# An antibody interface with 4a-hydroxytetrahydrobiopterin dehydratase

Our target was a bacterial 4a-hydroxytetrahydrobiopterin dehydratase: MTSLNEKTCIPCQGGFPPLPMDEKIQLKDQLDPRWSFTNDKKRLSLELACDKFNQPMAIANEIAKVADEQWHHPDLFISFGKLKVDLWTHKIDDLVESDFIFASKIDQILKSHKL

Our starting binder was this antibody Fv: VH: QVQLQQSDAELVKPGASVKISCKASGYTLTRPDLHWVKQKPEQGLEWIGYIDPGDGDTKYNEKFKGKATLTADKSSSTAYMQLNSLTSEDSAVYFCKMQGSGYWGQGTTLTVSS VL: DIVMTQSQKFMSTSLGNRVSVTCKASQNVLNVVAWFQQKPGQSPKTLIYSASERYSGVPDRFTGSGSGTDFTLTINNVQSEDLAEYFCQQAYTPELTFGGGTKLEIK

Predicted structure:
């Protein structure tokens, strides 16, 4: 019943198996279509064109707050006019539901910035 | 399994209004945004607009501003599109689709006939 | 608005052949392109997302390629059930836009 962006990320713990491929695809369908699978569907990546340097930095700061609240941390790449976000669960070098939950929270941040 | 079920075909007179429904099953109607698409024979697919079912935010193709009104009822997992001031040009099949492109409704045929 | 152009409205081929359907975006849309198949009287069915990823249950003979502005759907070993219309779509912006469609005939 709960939408993906309303769920809470489960902290990365050893022993969680990677999601099956069909489940990865179903969860990705709930994300902004600008998210891509990378690394043989073991990572999610989002690349955004932004305004100047301030916009990508402002979005990154909001992401940082969510990352600490959820204890789930993406890789962020910021340059002039660009934000890139990479998400995966490092302990298993693959994707679990928490990666998709976090991506959906990023989608809400982007919507508030009209991106 | 996720499915989008649309309301039945409509036959209406010019000048009337119609409300087409799109009910999600398999999960709640949430983010991503729900889109509406028009298809006339031989004219392809035309984007009407979207609605965010979480907060009701909408965006419309300029061609459909004033023609279409999108709403959603989160509690029933149902989205609606109202079409106003119908003319024969509004006769088409209308689809709802989820963002992420995996799920399309079955379509609702609207016939506007005098 | 981002215009998606499918320059060929009709294509004819024979069973077993290879066909390519092209789609050109008016600006860079990265890889945020999907391809749909629509058979007469049916709703569209997703074949490809993210330019090159096959959707669940889609046969291997469908492949997508391209990035930026130029995209291609390739159908290898064309089967009789592939008689359909094929559309590209960009979702780089929330304002979705579709190609005009390409109808595939099988002789």
């Amino acid at each position: 019943m709960t939408s993906l962006n309303e769920k809470t990320c489960i902290p990365c713990q050893g022993g969680f198996p990677p999601l099956p491929m069909d489940e990865k695809i179903q969860l990705k369908d709930q994300l902004d279509p600008r998210w891509s699978f990378t690394n043989d569907k073991k990572r999610l990546s989002l690349e955004l064109a932004c305004d100047k340097f301030n916009q990508p930095m402002a979005i990154a700061n909001e992401i940082a707050k969510v990352a600490d609240e959820q204890w789930h941390h993406p890789d962020l790449f910021i340059s002039f006019g660009k934000l890139k976000v990479d998400l995966w669960t490092h302990k298993i070098d693959d994707l679990v539901e928490s990666d998709f939950i976090f991506a959906s929270k990023i989608d809400q941040i982007l919507k508030s910035h009209k991106l | 399994q996720v499915q989008l079920q649309q309301s039945d075909a409509e036959l209406v007179k010019p000048g009337a209004s119609v409300k087409i429904s799109c009910k999600a099953s398999g999960y709640t109607l949430t983010r991503p945004d729900l889109h509406w698409v028009k298809q006339k024979p031989e004219q392809g697919l035309e984007w009407i607009g979207y609605i965010d079912p979480g907060d009701g935010d909408t965006k419309y193709n300029e061609k459909f501003k004033g023609k279409a009104t999108l709403t959603a009822d989160k509690s029933s997992s149902t989205a609606y599109m109202q079409l106003n001031s119908l003319t024969s040009e509004d006769s088409a099949v209308y689809f709802c689709k989820m963002q992420g492109s995996g799920y399309w409704g079955q379509g609702t045929t609207l016939t506007v006939s005098s | 608005d981002i215009v998606m152009t499918q320059s060929q409205k009709f294509m004819s081929t024979s069973l077993g052949n290879r066909v390519s359907v092209t789609c050109k975006a008016s600006q860079n849309v990265l890889n945020v392109v999907a391809w749909f198949q629509q058979k007469p009287g049916q709703s569209p069915k997703t074949l490809i997302y993210s330019a090159s990823e096959r959707y669940s249950g889609v046969p291997d003979r469908f492949t997508g390629s391209g990035s930026g502005t130029d995209f291609t759907l390739t159908i290898n070993n064309v089967q009789s059930e592939d008689l359909a219309e094929y559309f590209c779509q960009q979702a780089y912006t929330p304002e979705l836009t579709f190609g005009g469609g390409t109808k595939l005939e099988i002789k």

The site centred on the target's helical residues from D22 to Q30 and the loop carrying D32, P33 and R34. Around them lay S36, F37, K41, E47 and K111. Numbering here is sequential along each chain and follows no antibody scheme.

All structures and outcomes were model predictions, so experiments might tell a different story. Each step was compared with the best design so far, which we'll call the working design.

## The target's central loop, its flanks and K111

We began with heavy-chain P32N and light-chain Y55N together. The proline rested against target Q30, while the tyrosine lay against target D29 and hydrogen-bonded to it. The pair came out far behind in the prediction, with no reliable placement on the target. Either lost ring could have mattered, but this step could not separate them.

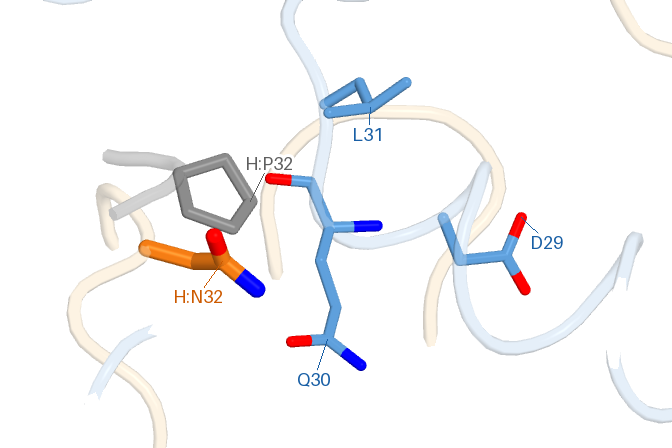
Heavy-chain P32N is shown with the old side chain in gray, the new in orange, and target D29, Q30 and L31 in blue. In every panel, a dashed line is a polar contact in that particular model; the text goes by what most predictions agree on, which may be fewer bonds.

Next came light-chain S50G, at a CDR-L2 serine that only grazed target K28 and W35. Computed binding went down sharply, and the complex could not be modelled with confidence. Such faint contacts hardly explained this, though glycine may have loosened the loop.

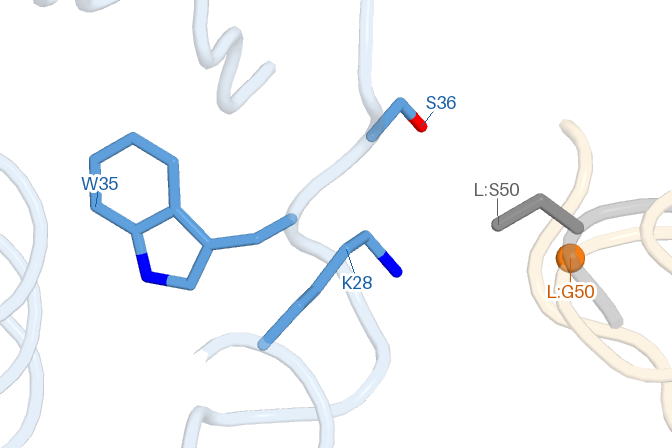
Light-chain S50G is shown with target K28, W35 and S36.

Light-chain V32H replaced a CDR-L1 valine nestled against target P33 and R34. It fell far behind in the prediction and had no dependable binding position. A larger, more polar ring probably fitted that spot poorly.

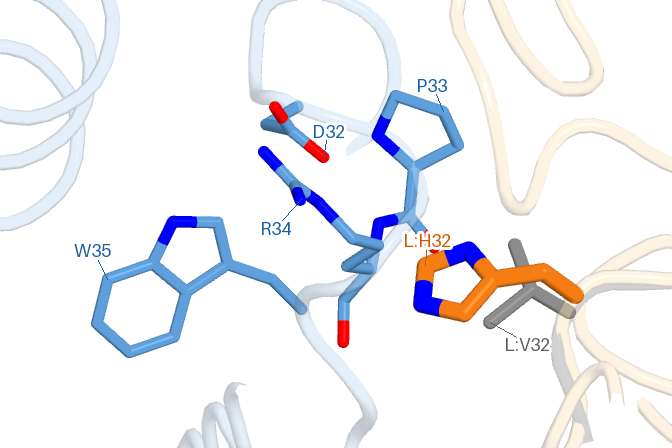
Light-chain V32H, laid onto the earlier design's pose, appears with target D32, P33, R34 and W35.

In CDR-H3, heavy-chain Q99F changed a glutamine that also leaned on target P33. Computed binding stayed about level, so the glutamine remained. Phenylalanine touched the same proline, and its extra hydrophobic surface apparently added little.

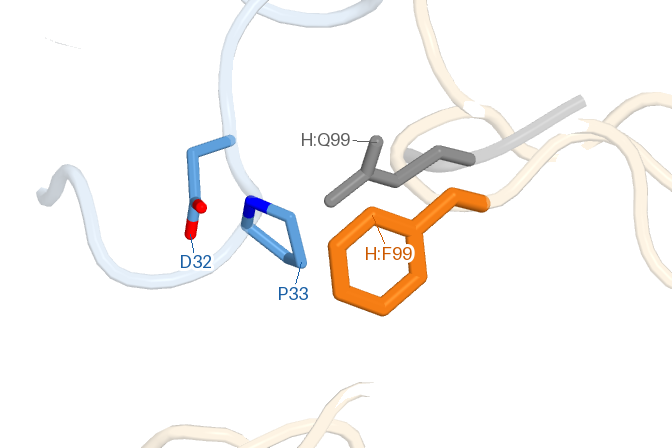
Heavy-chain Q99F is shown with target D32 and P33.

Heavy-chain D33E lengthened a CDR-H1 acid that formed a salt bridge with target K111. The prediction was essentially unchanged, and the substitution was set aside. The glutamate held no steady contact, and heavy-chain D52 stopped packing against K111. Perhaps the nearby heavy-chain aspartates made this particular bridge dispensable.

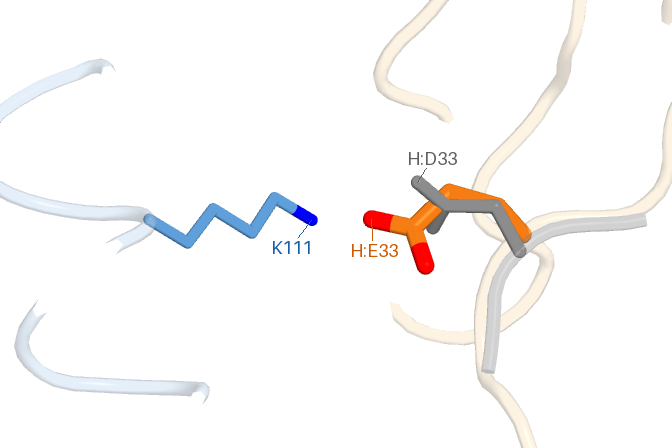
Heavy-chain D33E is shown with target K111.

Light-chain V32I added a single carbon to the valine against target P33 and R34. Computed binding dropped steeply, with no trustworthy pose, leaving the start as our working design. Taken with histidine, this suggested a size limit that even a hydrophobic residue had to respect.

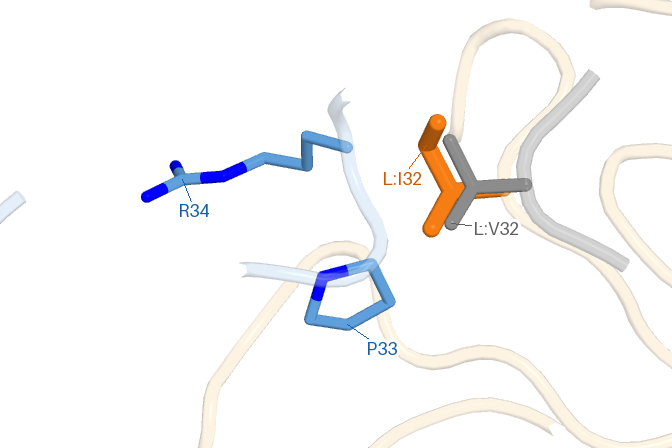
Light-chain V32I is shown with target P33 and R34.

## The light-chain loops

Light-chain L30K swapped a CDR-L1 leucine that pressed against target E47. It came out ahead in the prediction and became the working design. The lysine only brushed E47, though a positive charge plausibly suited that acidic neighbour.

The binder also shifted, which may have contributed. Heavy-chain T28 gained hydrogen bonding to target Q30, heavy-chain L29 met target L27, and heavy-chain R31 was no longer close to the like-charged target K111. Heavy-chain D52 and Q99 lost some packing.

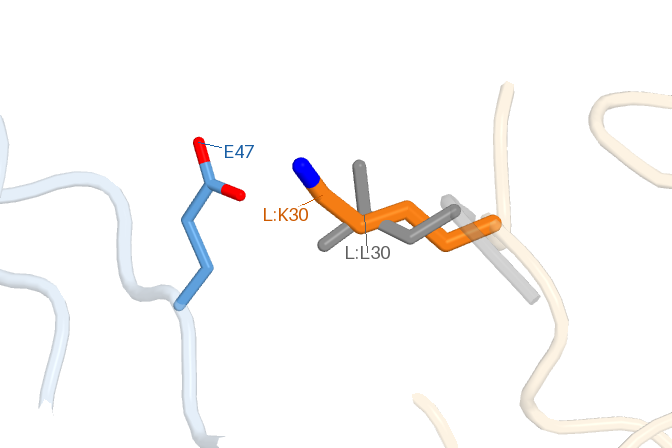
Light-chain L30K is shown with target E47.

In CDR-L3, light-chain Y92N removed a ring that lay against target R34. Computed binding went up, and the substitution was kept. Yet asparagine scarcely reached R34, and heavy-chain L29 lost its packing with target I101, so the contacts did not explain the gain.

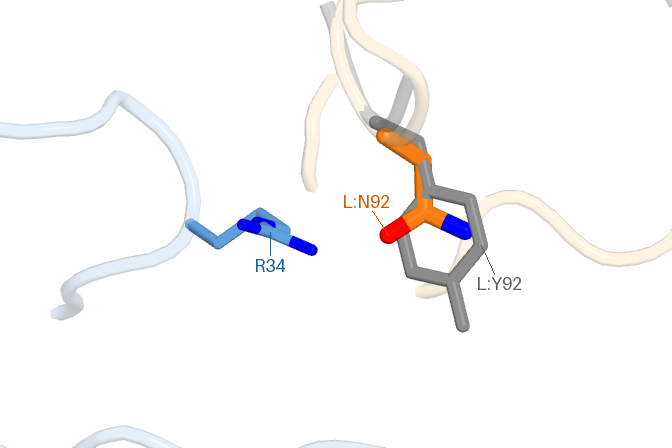
Light-chain Y92N is shown with target R34.

Light-chain S50T added a methyl group to the serine skimming target K28 and W35. The variant finished far behind in the prediction. Threonine lightly touched those residues plus P33 and S36, while light-chain Y49 lost its packing on target F37, and light-chain Y55 on target I25. With glycine also disfavoured, serine seemed to offer a balance of small size and backbone restraint.

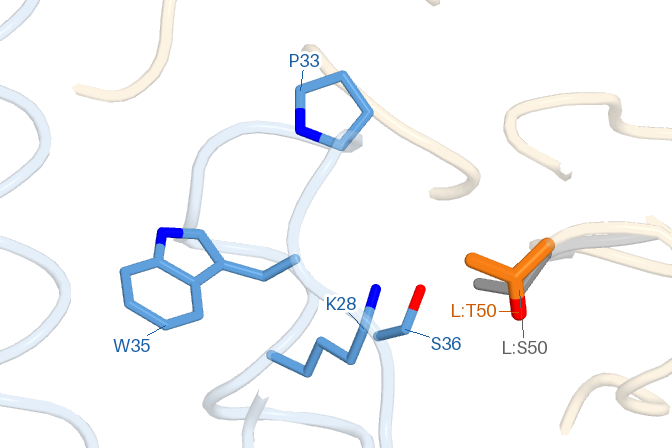
Light-chain S50T is shown with target K28, P33, W35 and S36.

Light-chain A91W put tryptophan where a CDR-L3 alanine sat against target P33. Computed binding went far down, and no convincing complex emerged. There was probably too little room for the large ring system.

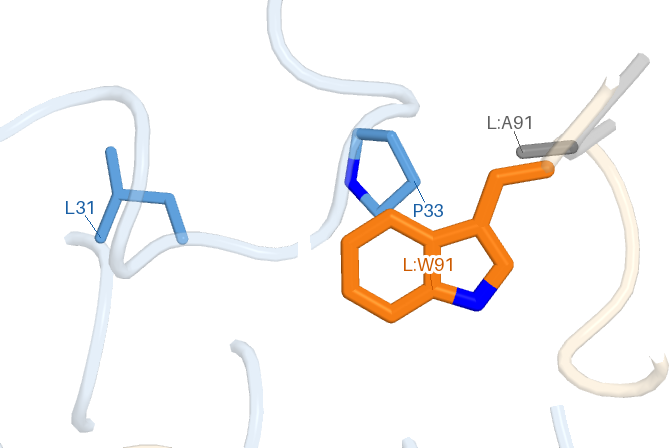
Light-chain A91W is shown with target L31 and P33.

## CDR-H3 and the charged patches

Heavy-chain Q99R revisited the glutamine that, in the working design, again rested on target P33. This step came out ahead in the prediction and was carried forward. Arginine kept the proline contact and formed a salt bridge with target D32, although it also approached the positive target R34. Since phenylalanine had made no real difference, charge pairing was the likely benefit.

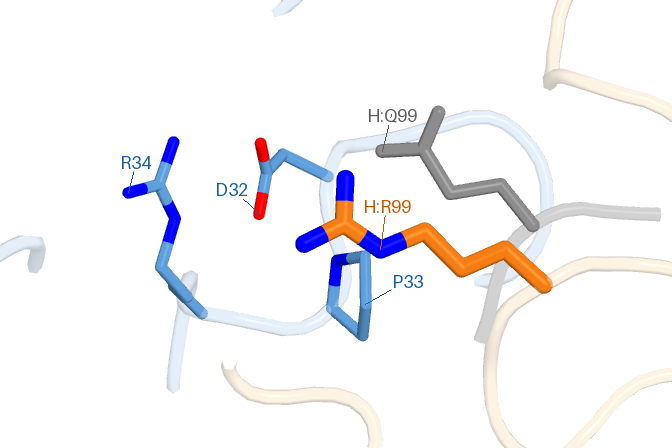
Heavy-chain Q99R is shown with target D32, P33 and R34.

Heavy-chain R31N neutralised a CDR-H1 arginine that was once more near target K111. Computed binding hardly moved, and arginine stayed. Asparagine made only glancing contact with target N5, Q30, S104, D107 and Q108. Any repulsion had presumably been mild.

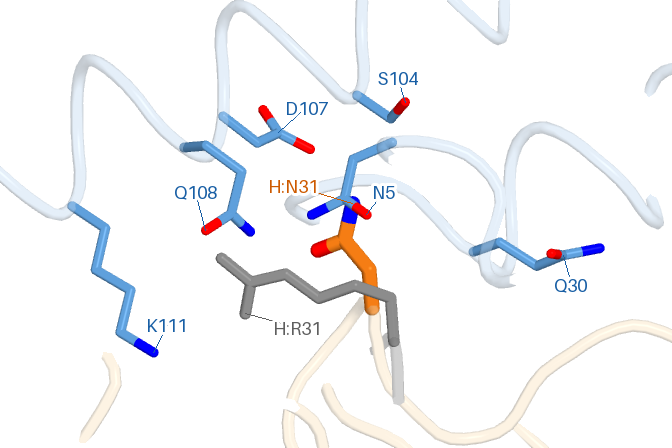
Heavy-chain R31N is shown with target N5, Q30, S104, D107, Q108 and K111.

Light-chain K30L restored leucine where lysine had been brushing target E47. It came out behind in the prediction, so lysine was retained. Leucine found no lasting contact, supporting the idea that a positive charge helped here even without close packing.

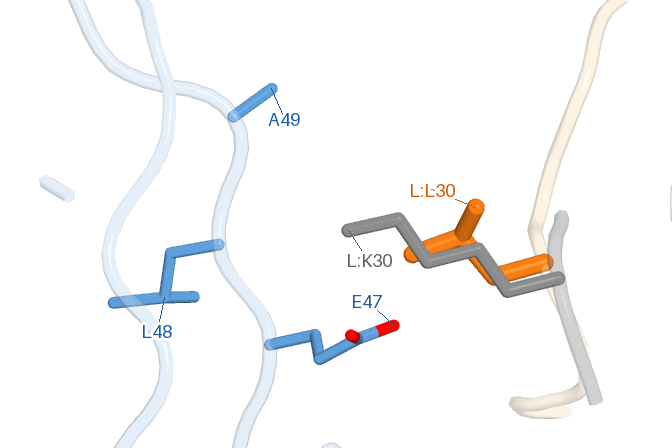
Light-chain K30L is shown with target E47, L48 and A49.

Heavy-chain S101P then arrived together with light-chain E53D. The CDR-H3 serine hydrogen-bonded to target D29, and the CDR-L2 glutamate formed a salt bridge with target K41. Computed binding rose, and both substitutions entered the working design.

Proline now packed against D29, aspartate preserved the bridge, and heavy-chain T28 picked up a hydrogen bond to target Q30. A stiffer loop or a shorter, less mobile acid might have helped, but neither was tested alone.

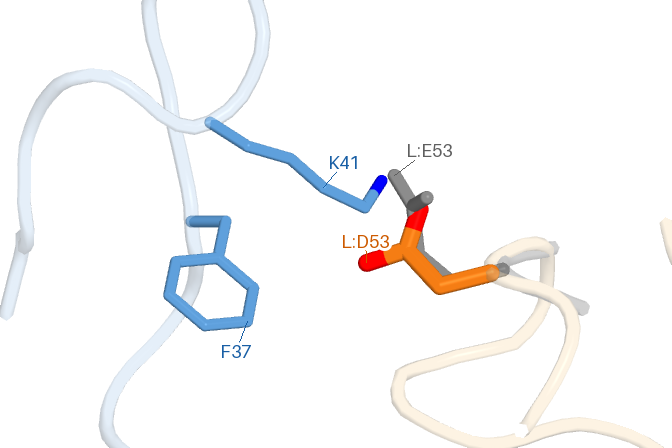
Light-chain E53D is shown with target F37 and K41.

## Along CDR-L2

Light-chain Y55L replaced the tyrosine that covered target I25 and D29 and hydrogen-bonded to the latter. Computed binding went down heavily. Leucine kept just a faint touch on I25. Heavy-chain T28 and L29 lost contacts with target Q30 and L27, while heavy-chain T28 and T30 engaged target M1 and S3. The tyrosine's ring and hydroxyl likely helped seat the binder along the helix.

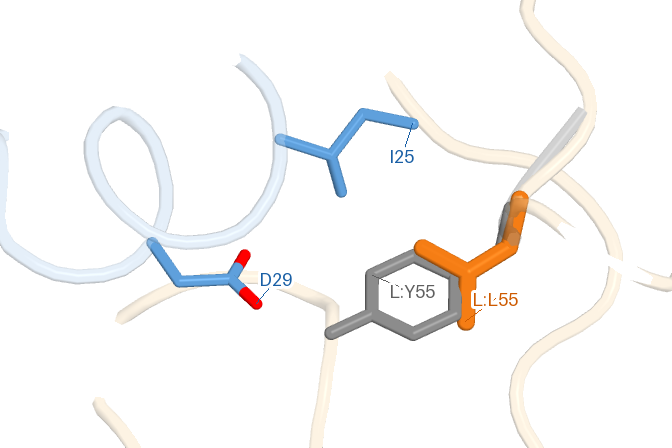
Light-chain Y55L is shown with target I25 and D29.

Next door, light-chain R54N changed an arginine that just reached target I25. The prediction was about even, and the substitution was not adopted. Asparagine touched I25 just as lightly, suggesting a peripheral position.

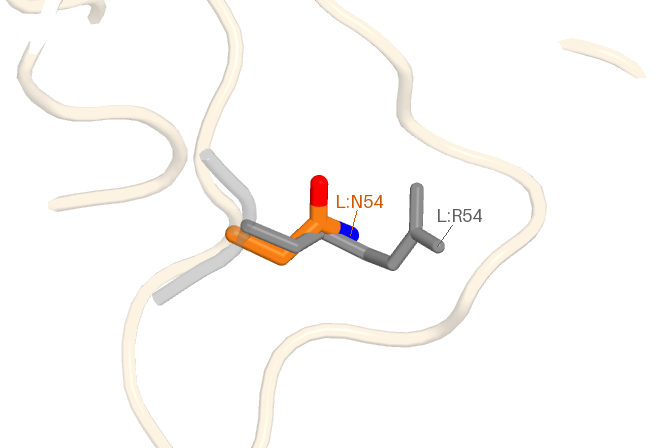
Light-chain R54N is shown with no target residue near enough to draw.

Light-chain S50T/D53L altered both the serine grazing target K28, W35 and S36 and the aspartate paired with target K41. This variant landed far behind in the prediction. Threonine skimmed K28 and S36, while leucine traded the salt bridge for packing on target F37. The pose shifted, costing heavy-chain T28 a hydrogen bond to target Q30 and heavy-chain L29 its packing on target L27 and L31. Because S50T alone had already been costly, the lost bridge could not be singled out.

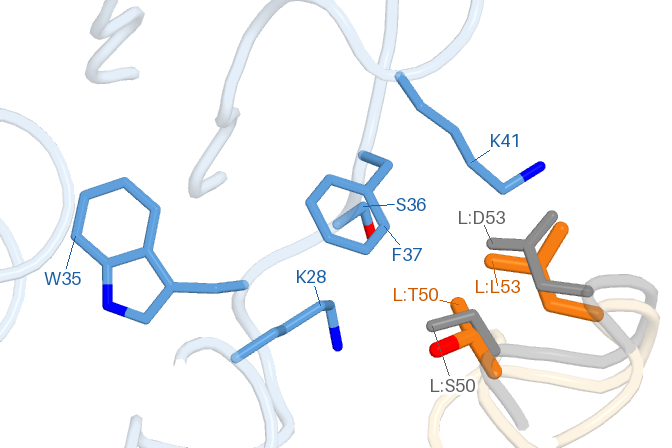
Light-chain S50T/D53L is shown with target K28, W35, S36, F37 and K41.

## The interface as a whole

The best design carried heavy-chain Q99R/S101P and light-chain L30K/E53D/Y92N, and it came out far ahead of the start in the prediction.

Its sequence was: VH: QVQLQQSDAELVKPGASVKISCKASGYTLTRPDLHWVKQKPEQGLEWIGYIDPGDGDTKYNEKFKGKATLTADKSSSTAYMQLNSLTSEDSAVYFCKMRGPGYWGQGTTLTVSS VL: DIVMTQSQKFMSTSLGNRVSVTCKASQNVKNVVAWFQQKPGQSPKTLIYSASDRYSGVPDRFTGSGSGTDFTLTINNVQSEDLAEYFCQQANTPELTFGGGTKLEIK

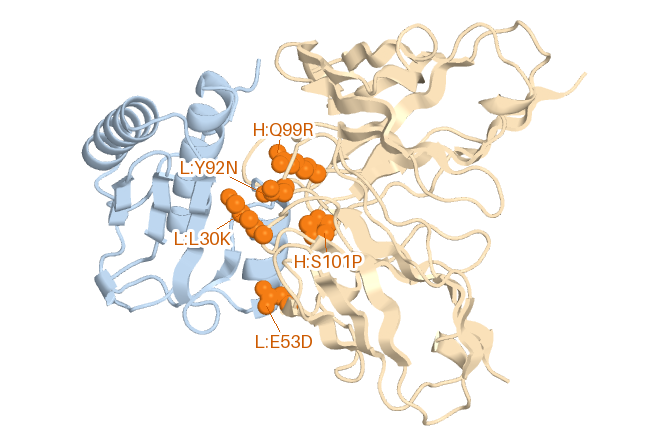
The final complex is shown with the target in pale blue, the binder in pale orange, and side chains differing from the start as orange spheres.

So what did this target want? Around its P33, the predictions favoured small hydrophobic side chains, light-chain V32 and A91, with serine at nearby light-chain position 50. Along its helix, they favoured the ring and hydroxyl of light-chain Y55, with heavy-chain P101 also lying against target D29. Heavy-chain T28, L29 and Y103 and light-chain Y49 supplied further modelled contacts, though they were never varied.

The predictions also favoured complementary charges: heavy-chain R99 opposite target D32, and light-chain K30 near target E47, whose backbone it ultimately hydrogen-bonded. An acid at light-chain position 53 faced target K41, and heavy-chain D52 paired with target K111.

The changes to avoid, by these predictions, were enlarging light-chain V32 or A91, trading light-chain S50 for glycine or threonine, removing the light-chain Y55 ring, and putting leucine back beside target E47.